# Substitutions in a minibinder against a Pseudomonas DnaT-like protein

The target was a putative DnaT-like domain-containing protein from Pseudomonas.

Target sequence: MQIIVEDGKGRPDANSFVPLEKLTFYRDYYGFRIPEAEADQVELLLRAAADINGRQWKGRKANPEQAMSWPRRDCKIEYQTLSETFVPFELEWGQVRLAVELYAVDQGFHIEEPTHCTEPNGRRTRLNRDTPGFRMRPPPYAPSRTQFADYLMMRGLSVVDS

Starting minibinder: SLAKEAEKIVDSDLSNDEKVDKLLSVFKKAKESEARFIFYYFYKFFGTYDVTRSQFIKAKIGLQLIIKEKEFGAAEPFYHDIFKNAYRLKFQ

Predicted structure:
């Protein structure tokens, strides 16, 4: 199955927020484990997208005919109304992180949180997770739940609807 | 210059809400090549003042929106690393 990325226009045929290259970059840059076979990587990334599409997000689909749960209409975050073409970085990198989380569950291992990243030139840079902005602007390596938190209708408390 | 405008905003007596609005307005005028200079003043602002969660979220969403709308692909890495690297330099 081929990845079709949502470009913010509310595509009727998109199945992912990100291209496959973001998942392989994530593996190389942060050192997370992903499947070796490209076909398995694609399936995993699309499975993460499907999970995201089943969640209760603030607002409603920007285009009623769009395949993906984002972009949104009538979506307010701390009094800021989001653009109807906007897909937050946290949704994009959250999908990538969620893919890694799903793979860890499938394979029965615990995710080791990175202490460093690896630049394309091979240089390693220490990650600092204790900065004041970490929780309010979660980095791409943060758990998916943390990355989605500001955009979900209700964190850990259900609005009663099924 | 836009950098001088941003510096005046950060150093001003404006409320933090007003500073967020004006810094976003400056960033909206910026060219892609200027973006990292404006990111420095967001770093300085967050390091100098105790902003509320609402103010921080407004800046986060505003920056993402402008990066996407202006197609500032080269600026996204600086957005992600703004606090990792900028806080380290500022507080060390």
């Amino acid at each position: 199955m081929q990845i079709i990325v949502e470009d913010g226009k509310g595509r009727p045929d998109a199945n992912s927020f990100v291209p496959l290259e973001k998942l392989t970059f994530y593996r190389d840059y942060y050192g997370f484990r992903i499947p070796e076979a490209e076909a398995d990587q694609v399936e995993l990334l699309l499975r993460a997208a499907a999970d995201i599409n089943g969640r209760q997000w603030k607002g409603r689909k920007a285009n009623p005919e769009q395949a993906m749960s984002w972009p949104r209409r009538d979506c307010k975050i701390e009094y800021q109304t989001l653009s109807e073409t906007f897909v937050p970085f946290e949704l994009e990198w959250g999908q990538v992180r969620l893919a890694v989380e799903l793979y860890a569950v499938d394979q029965g291992f615990h995710i080791e949180e990175p202490t460093h990243c690896t630049e394309p030139n091979g240089r390693r840079t220490r990650l600092n997770r204790d900065t004041p902005g970490f929780r309010m602007r979660p980095p791409p390596y943060a758990p998916s739940r943390t990355q989605f938190a500001d955009y979900l209708m209700m964190r850990g408390l259900s609005v009663v609807d099924s | 210059s836009l950098a001088k405008e941003a510096e005046k905003i950060v150093d001003s007596d404006l409320s933090n809400d007003e500073k967020v609005d004006k810094l976003l307005s400056v960033f909206k005028k910026a060219k892609e090549s200027e973006a990292r200079f404006i990111f420095y003043y967001f770093y300085k602002f967050f390091g100098t003042y105790d902003v509320t969660r609402s103010q921080f979220i407004k800046a986060k969403i505003g920056l993402q929106l402008i990066i996407k709308e202006k197609e500032f692909g080269a600026a996204e890495p600086f957005y992600h690393d703004i606090f990792k690297n900028a806080y380290r330099l500022k507080f060390q």

Every structure and effect described here was predicted, and none rests on a binding measurement.

## L65K

L65, in the binder's fourth helix, rested against target F86. The L65K mutant was predicted to bind about as well as the starting design, which remained the template. The lysine only grazed F86, the pose shifted, and binder K60 stopped packing against target E90. Close hydrophobic contact from position 65 therefore seemed dispensable.

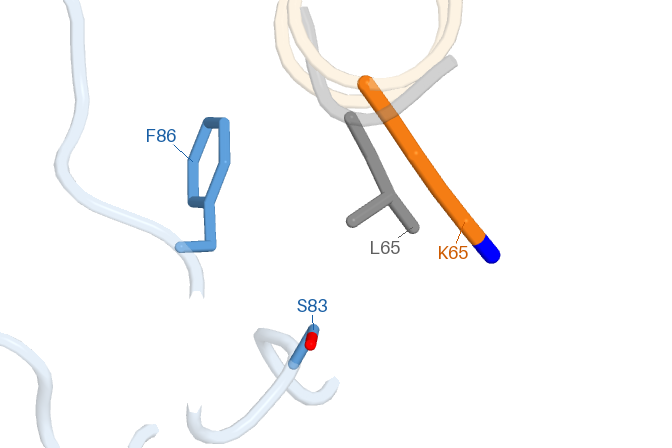
L65K near target S83 and F86, with the old side chain in gray, the new one in orange and target residues in blue. These views use one predicted model apiece and draw its polar contacts as dashes; the text counts only contacts that most of the models share.

## Q64I

Binder Q64, also in helix 4, lay against target F86 and F89 and hydrogen-bonded to E90 and the F89 backbone. In the computational screen, Q64I was predicted to weaken binding severely, and it was dropped. The mutant had no reliable docked position. Isoleucine has no polar side-chain atoms, so losing the amide's hydrogen bonds was the likely cause.

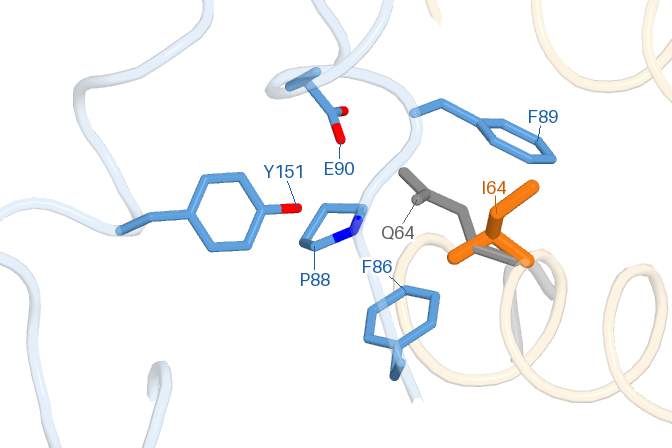
Q64I laid onto the template's pose, with target F86, F89, E90 and Y151.

## I67Y and K84H

Binder I67 in helix 4 contacted target F89, while K84 in helix 5 brushed target residues 125–128 and R137. Checked in silico, the pair looked like a wash, and the template stood. In a shifted pose, Y67 still met F89 and H84 had no persistent partner. Tyrosine apparently could supply the same nonpolar contact as isoleucine, although opposing effects of the two substitutions could not be excluded.

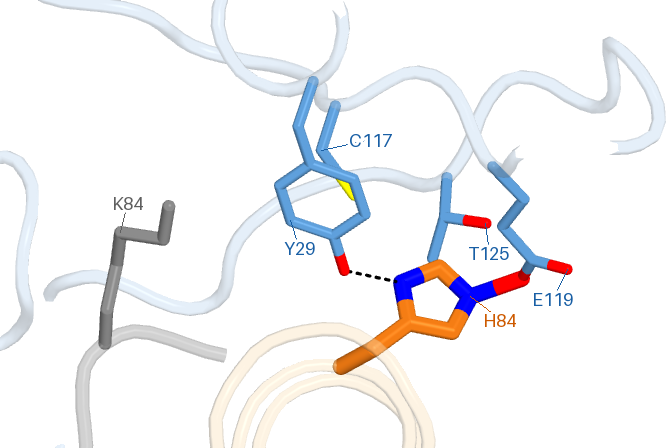
K84H near target Y29, C117, E119 and T125, with the old binder laid onto the new pose.

## E76N

Binder E76 in helix 5 touched target F89 and hydrogen-bonded to W93, but sat near the like-charged E92. The E76N mutant was expected to bind much as the template did and was not kept. N76 made no lasting contact, the pose moved, and binder I61 parted from target F86. Relief of charge repulsion may have offset the lost interactions.

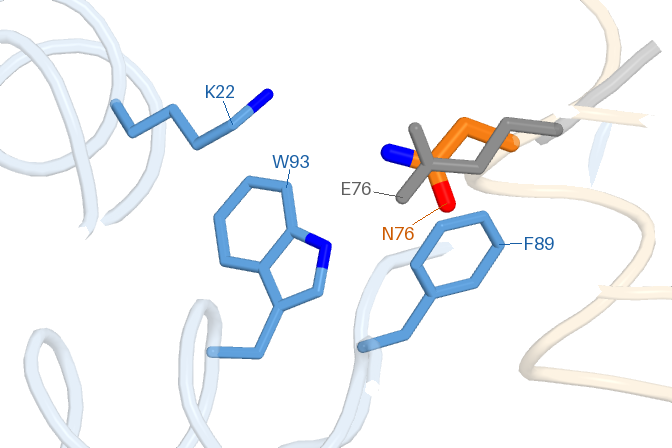
E76N with target K22, F89 and W93.

## Q64V

Valine replaced binder Q64, the residue that lay against target F86 and F89 and hydrogen-bonded to F89 and E90. The screen predicted much weaker binding, so the template was unchanged. No dependable complex emerged. A smaller hydrophobic residue did not solve the problem seen with isoleucine, which again pointed to the missing amide.

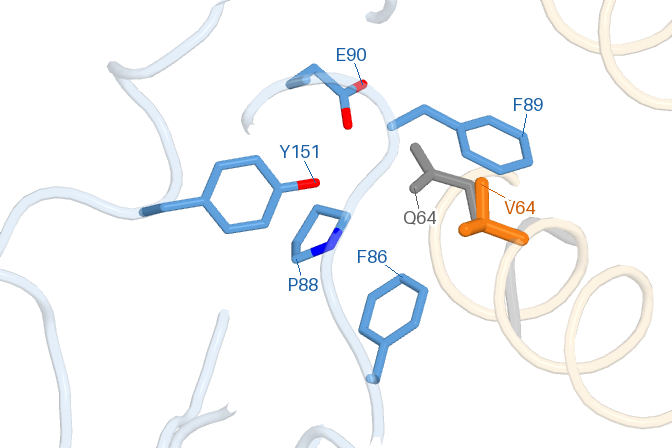
Q64V laid onto the template's pose, with target F86, F89, E90 and Y151.

## K60F

Binder K60 in helix 4 leaned on target E90 and formed salt bridges with it and D150. In silico, K60F looked like a major downgrade and was discarded. Its placement on the target was uncertain. A neutral ring would probably leave those carboxylates without a compensating charge.

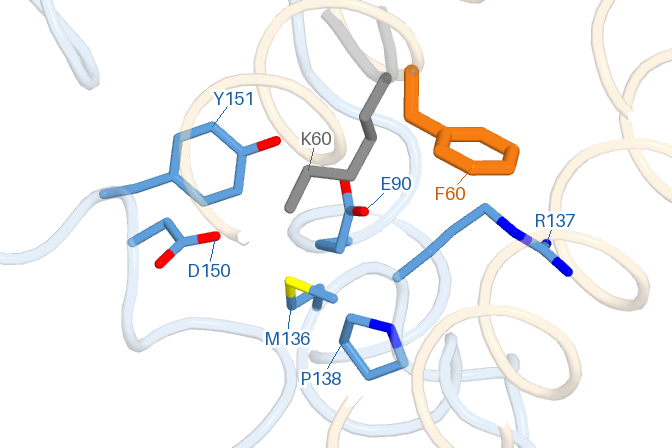
K60F laid onto the template's pose, with target E90, R137, D150 and Y151.

## F56M

Binder F56 in helix 4 sat against target M136. The F56M mutant was predicted to bind more tightly and became the template. M56 had no consistent target contact in this model, so the contacts did not explain the gain. A flexible side chain may simply have been easier to accommodate than a rigid ring.

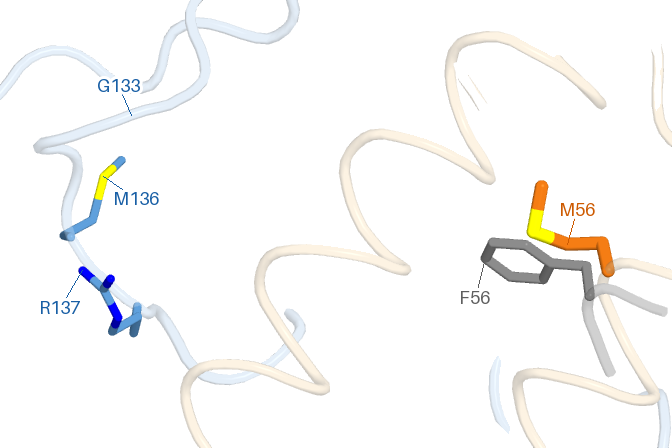
F56M with target G133, M136 and R137.

## I61D

In the new template, binder I61 in helix 4 contacted target L82. The screen predicted that I61D would weaken binding sharply, and it was set aside. The mutant could not be docked with confidence. Placing a carboxylate against leucine likely carried a desolvation cost, and aspartate also tends to destabilize helices.

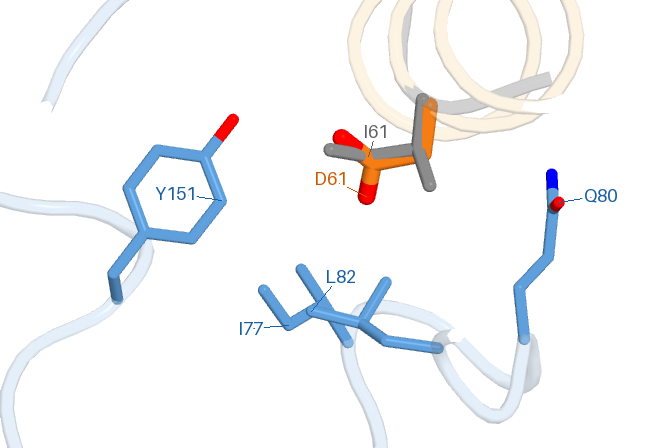
I61D laid onto the template's pose, with target I77, Q80, L82 and Y151.

## Q64I on the F56M template

Here binder Q64 retained its contacts with target F86, F89 and E90 and also hydrogen-bonded to Y151. Checked in silico on this background, Q64I looked like a steep downgrade and was not adopted. Once more no convincing pose was found, suggesting that M56 had not relieved the dependence on glutamine's hydrogen bonds.

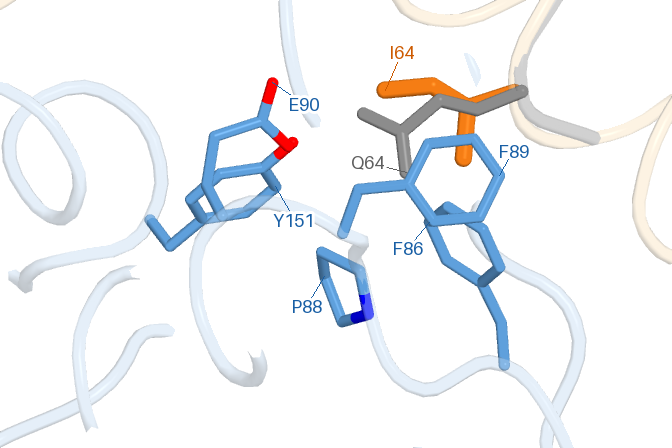
Q64I laid onto the F56M template's pose, with target F86, F89, E90 and Y151.

## A86S

Binder A86, in the loop after helix 5, had no regular contact with the target. The A86S mutant was expected to bind more avidly than the template, and it joined F56M in the new one. S86 also lacked a stable partner, leaving the gain unexplained by contacts. Serine may have suited the loop's conformation or its exposure to water.

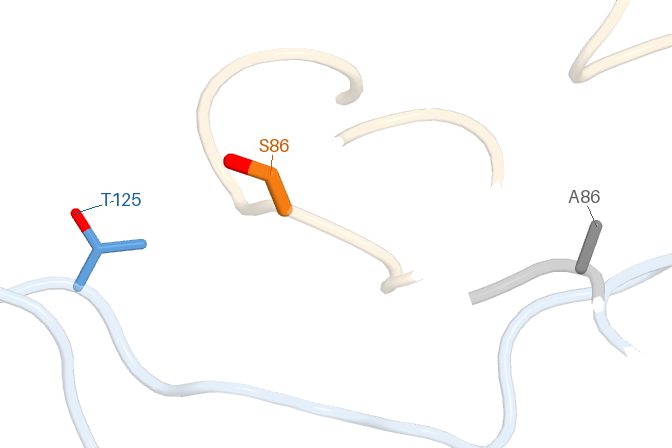
A86S near target T125, with the old binder laid onto the new pose.

## Q64L and L65Y

Binder Q64 and L65 both touched target F86, and Q64 also hydrogen-bonded to E90 and the F89 backbone. The screen predicted a large loss of binding for the pair, so the template was retained. No trustworthy pose was obtained. Leucine, like isoleucine and valine, lacks the amide, making Q64L the likelier cause, but L65Y was never tested alone.

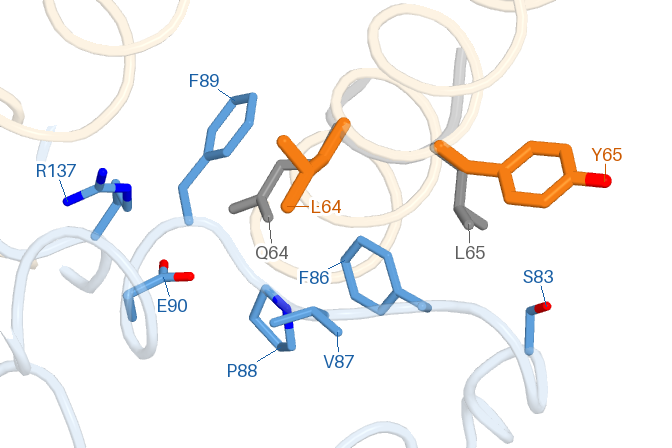
Q64L and L65Y laid onto the template's pose, with target F86, F89, E90 and R137.

## K68F and E76R

Binder K68 in helix 4 lay along target F86 and F89, hydrogen-bonded to the V87 backbone and formed a salt bridge with E92. Binder E76 contacted target F89 and W93. In silico, this mutant looked like a serious downgrade and went no further. Its binding mode was unresolved. Since E76N had been tolerated, suspicion fell on the loss of lysine's polar bonds, though arginine at 76 could have caused trouble of its own.

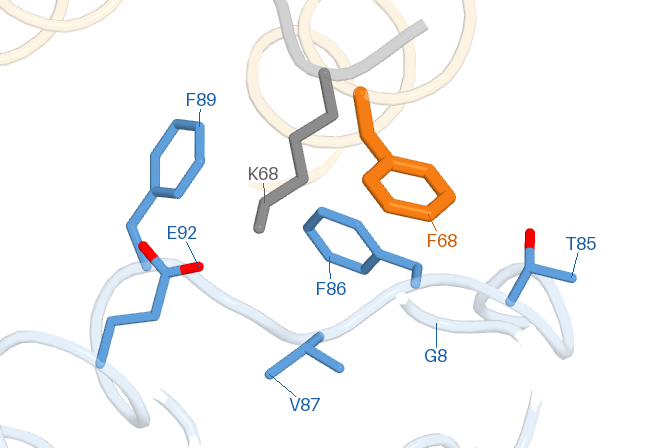
K68F with target F86, V87, F89 and E92.

## I67E and K68M

Binder I67 and K68 both met target F89, with K68 also bonding to V87 and E92. The double mutant was predicted to bind far less avidly, and neither substitution was kept. It found no well-defined position on the target. Methionine preserved a long nonpolar chain but removed the amine, while glutamate brought charge against an aromatic ring. Either could have been responsible.

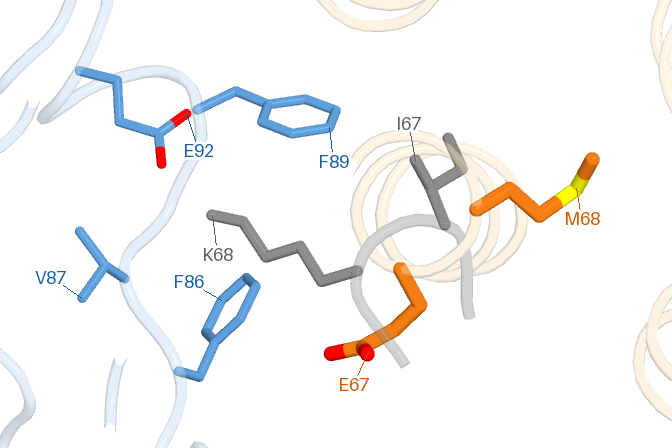
I67E and K68M laid onto the template's pose, with target F86, V87, F89 and E92.

## S54N and K60I

In helix 4, binder S54 hydrogen-bonded to target E78, while K60 paired with target E90 and D150 and touched R137. The screen predicted that these substitutions would greatly weaken binding, and the template stayed. The modelled complex was unreliable. As with K60F, losing the positive charge was a plausible cause, although the contribution of S54N could not be separated.

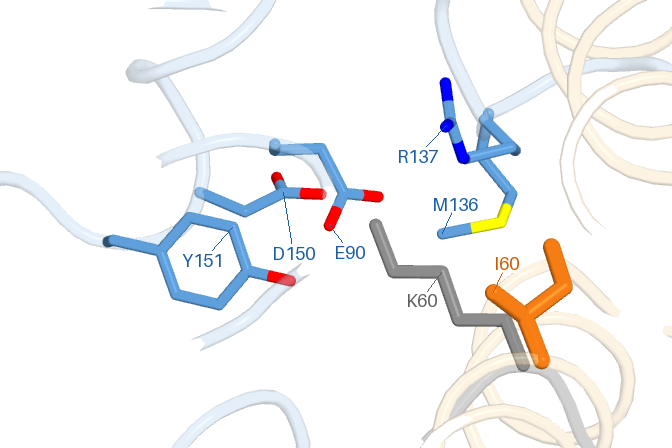
K60I laid onto the template's pose, with target E90, R137, D150 and Y151.

## M56F and F83L

Binder M56 by now contacted target G133 and M136, and binder F83 in helix 5 rested on target F134 and R137. Checked in silico, the pair looked like a heavy downgrade and was rejected. The pose shifted, F56 held no steady contact, and L83 only skimmed target E90. Undoing the favorable F56M probably contributed, and leucine may have been a poor replacement for a ring against phenylalanine and arginine.

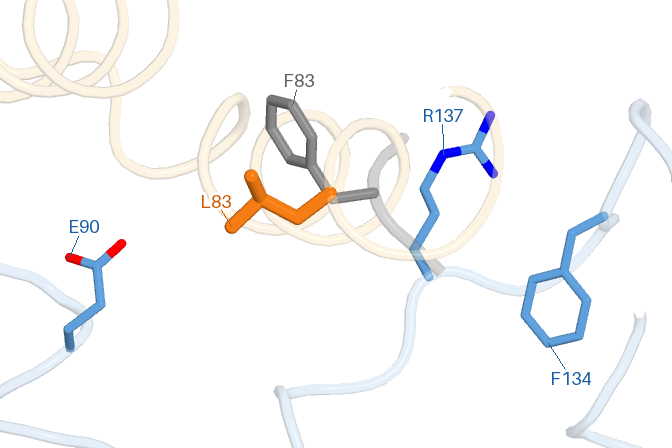
F83L with target E90, F134 and R137.

## I57S and H80M

Binder I57 in helix 4 lay against target I77 and E78. Binder H80 in helix 5 touched target F89 and P140 and hydrogen-bonded to W93. The mutant was expected to bind much more weakly, leaving the template in place. It yielded no credible pose. Serine gave up nonpolar bulk and methionine gave up a hydrogen-bonding ring, and either loss might have mattered.

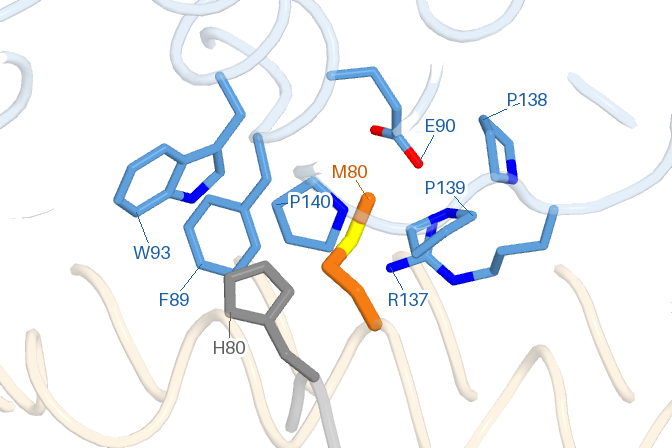
H80M with target F89, W93, R137 and P140.

## A74I and K84Y

Both positions lay in binder helix 5, where A74 had no persistent target contact and K84 hydrogen-bonded to target Y29. In the screen, the pair was predicted to strengthen binding, and both substitutions were kept.

I74 made no steady contact, whereas Y84 hydrogen-bonded to target E90 and nestled against E90, P140, A142, T146 and Q147. The pose shifted, and binder Y43 gained contact with target T131 and a hydrogen bond to the D130 backbone. Binder K58 exchanged its packing against target Q80 for a backbone hydrogen bond. Tyrosine's long ring and hydroxyl offered a plausible explanation, especially as the shorter histidine had found no partner, but neither substitution was tested alone.

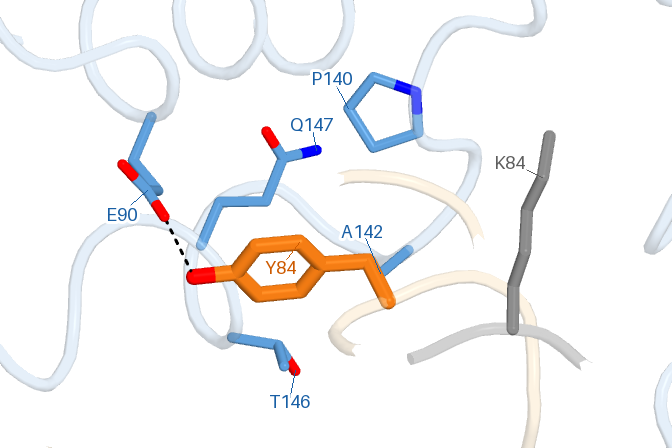
K84Y with target E90, P140, A142, T146 and Q147, the old binder laid onto the new pose.

## The resulting design

The best design carried F56M, A74I, K84Y and A86S. It had a confidently modelled interface and was predicted to bind far better than the starting minibinder.

Final sequence: SLAKEAEKIVDSDLSNDEKVDKLLSVFKKAKESEARFIFYYFYKFFGTYDVTRSQMIKAKIGLQLIIKEKEFGIAEPFYHDIFYNSYRLKFQ

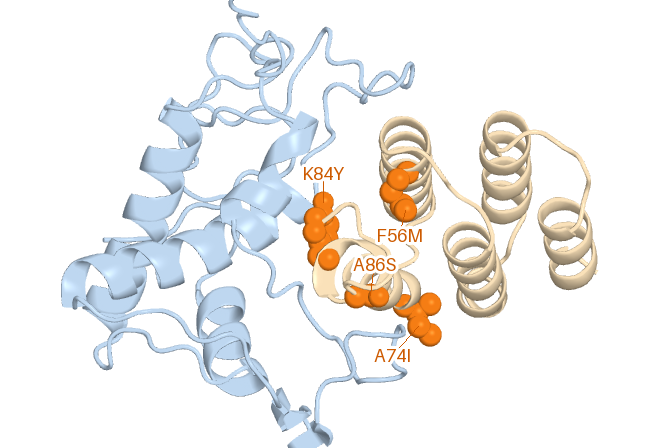
The final complex, with the target in pale blue, the binder in pale orange and the substituted side chains as orange spheres.

## What the predictions favor at this target

The predictions favored a helix 4 that combined hydrophobic packing with well-placed polar groups. The clearest preferences were binder Q64, whose amide bonded to target E90, Y151 and the F89 backbone, binder K60, charged against target D150, and nonpolar binder I61, beside target I77 and Y151. Hydrophobic replacements at 60 or 64 and aspartate at 61 are the main things to avoid.

Paired substitutions gave weaker support for keeping binder K68 opposite target E92, nonpolar bulk at binder positions 57 and 67, and rings at 80 and 83. Binder positions 65 and 76 tolerated lysine and asparagine, respectively, without predicted benefit.

The models also favored binder M56 over phenylalanine and S86 over alanine, for reasons that stayed unclear. Together with I74, they favored tyrosine at binder position 84, reaching target E90 while its ring lay against P140, A142, T146 and Q147.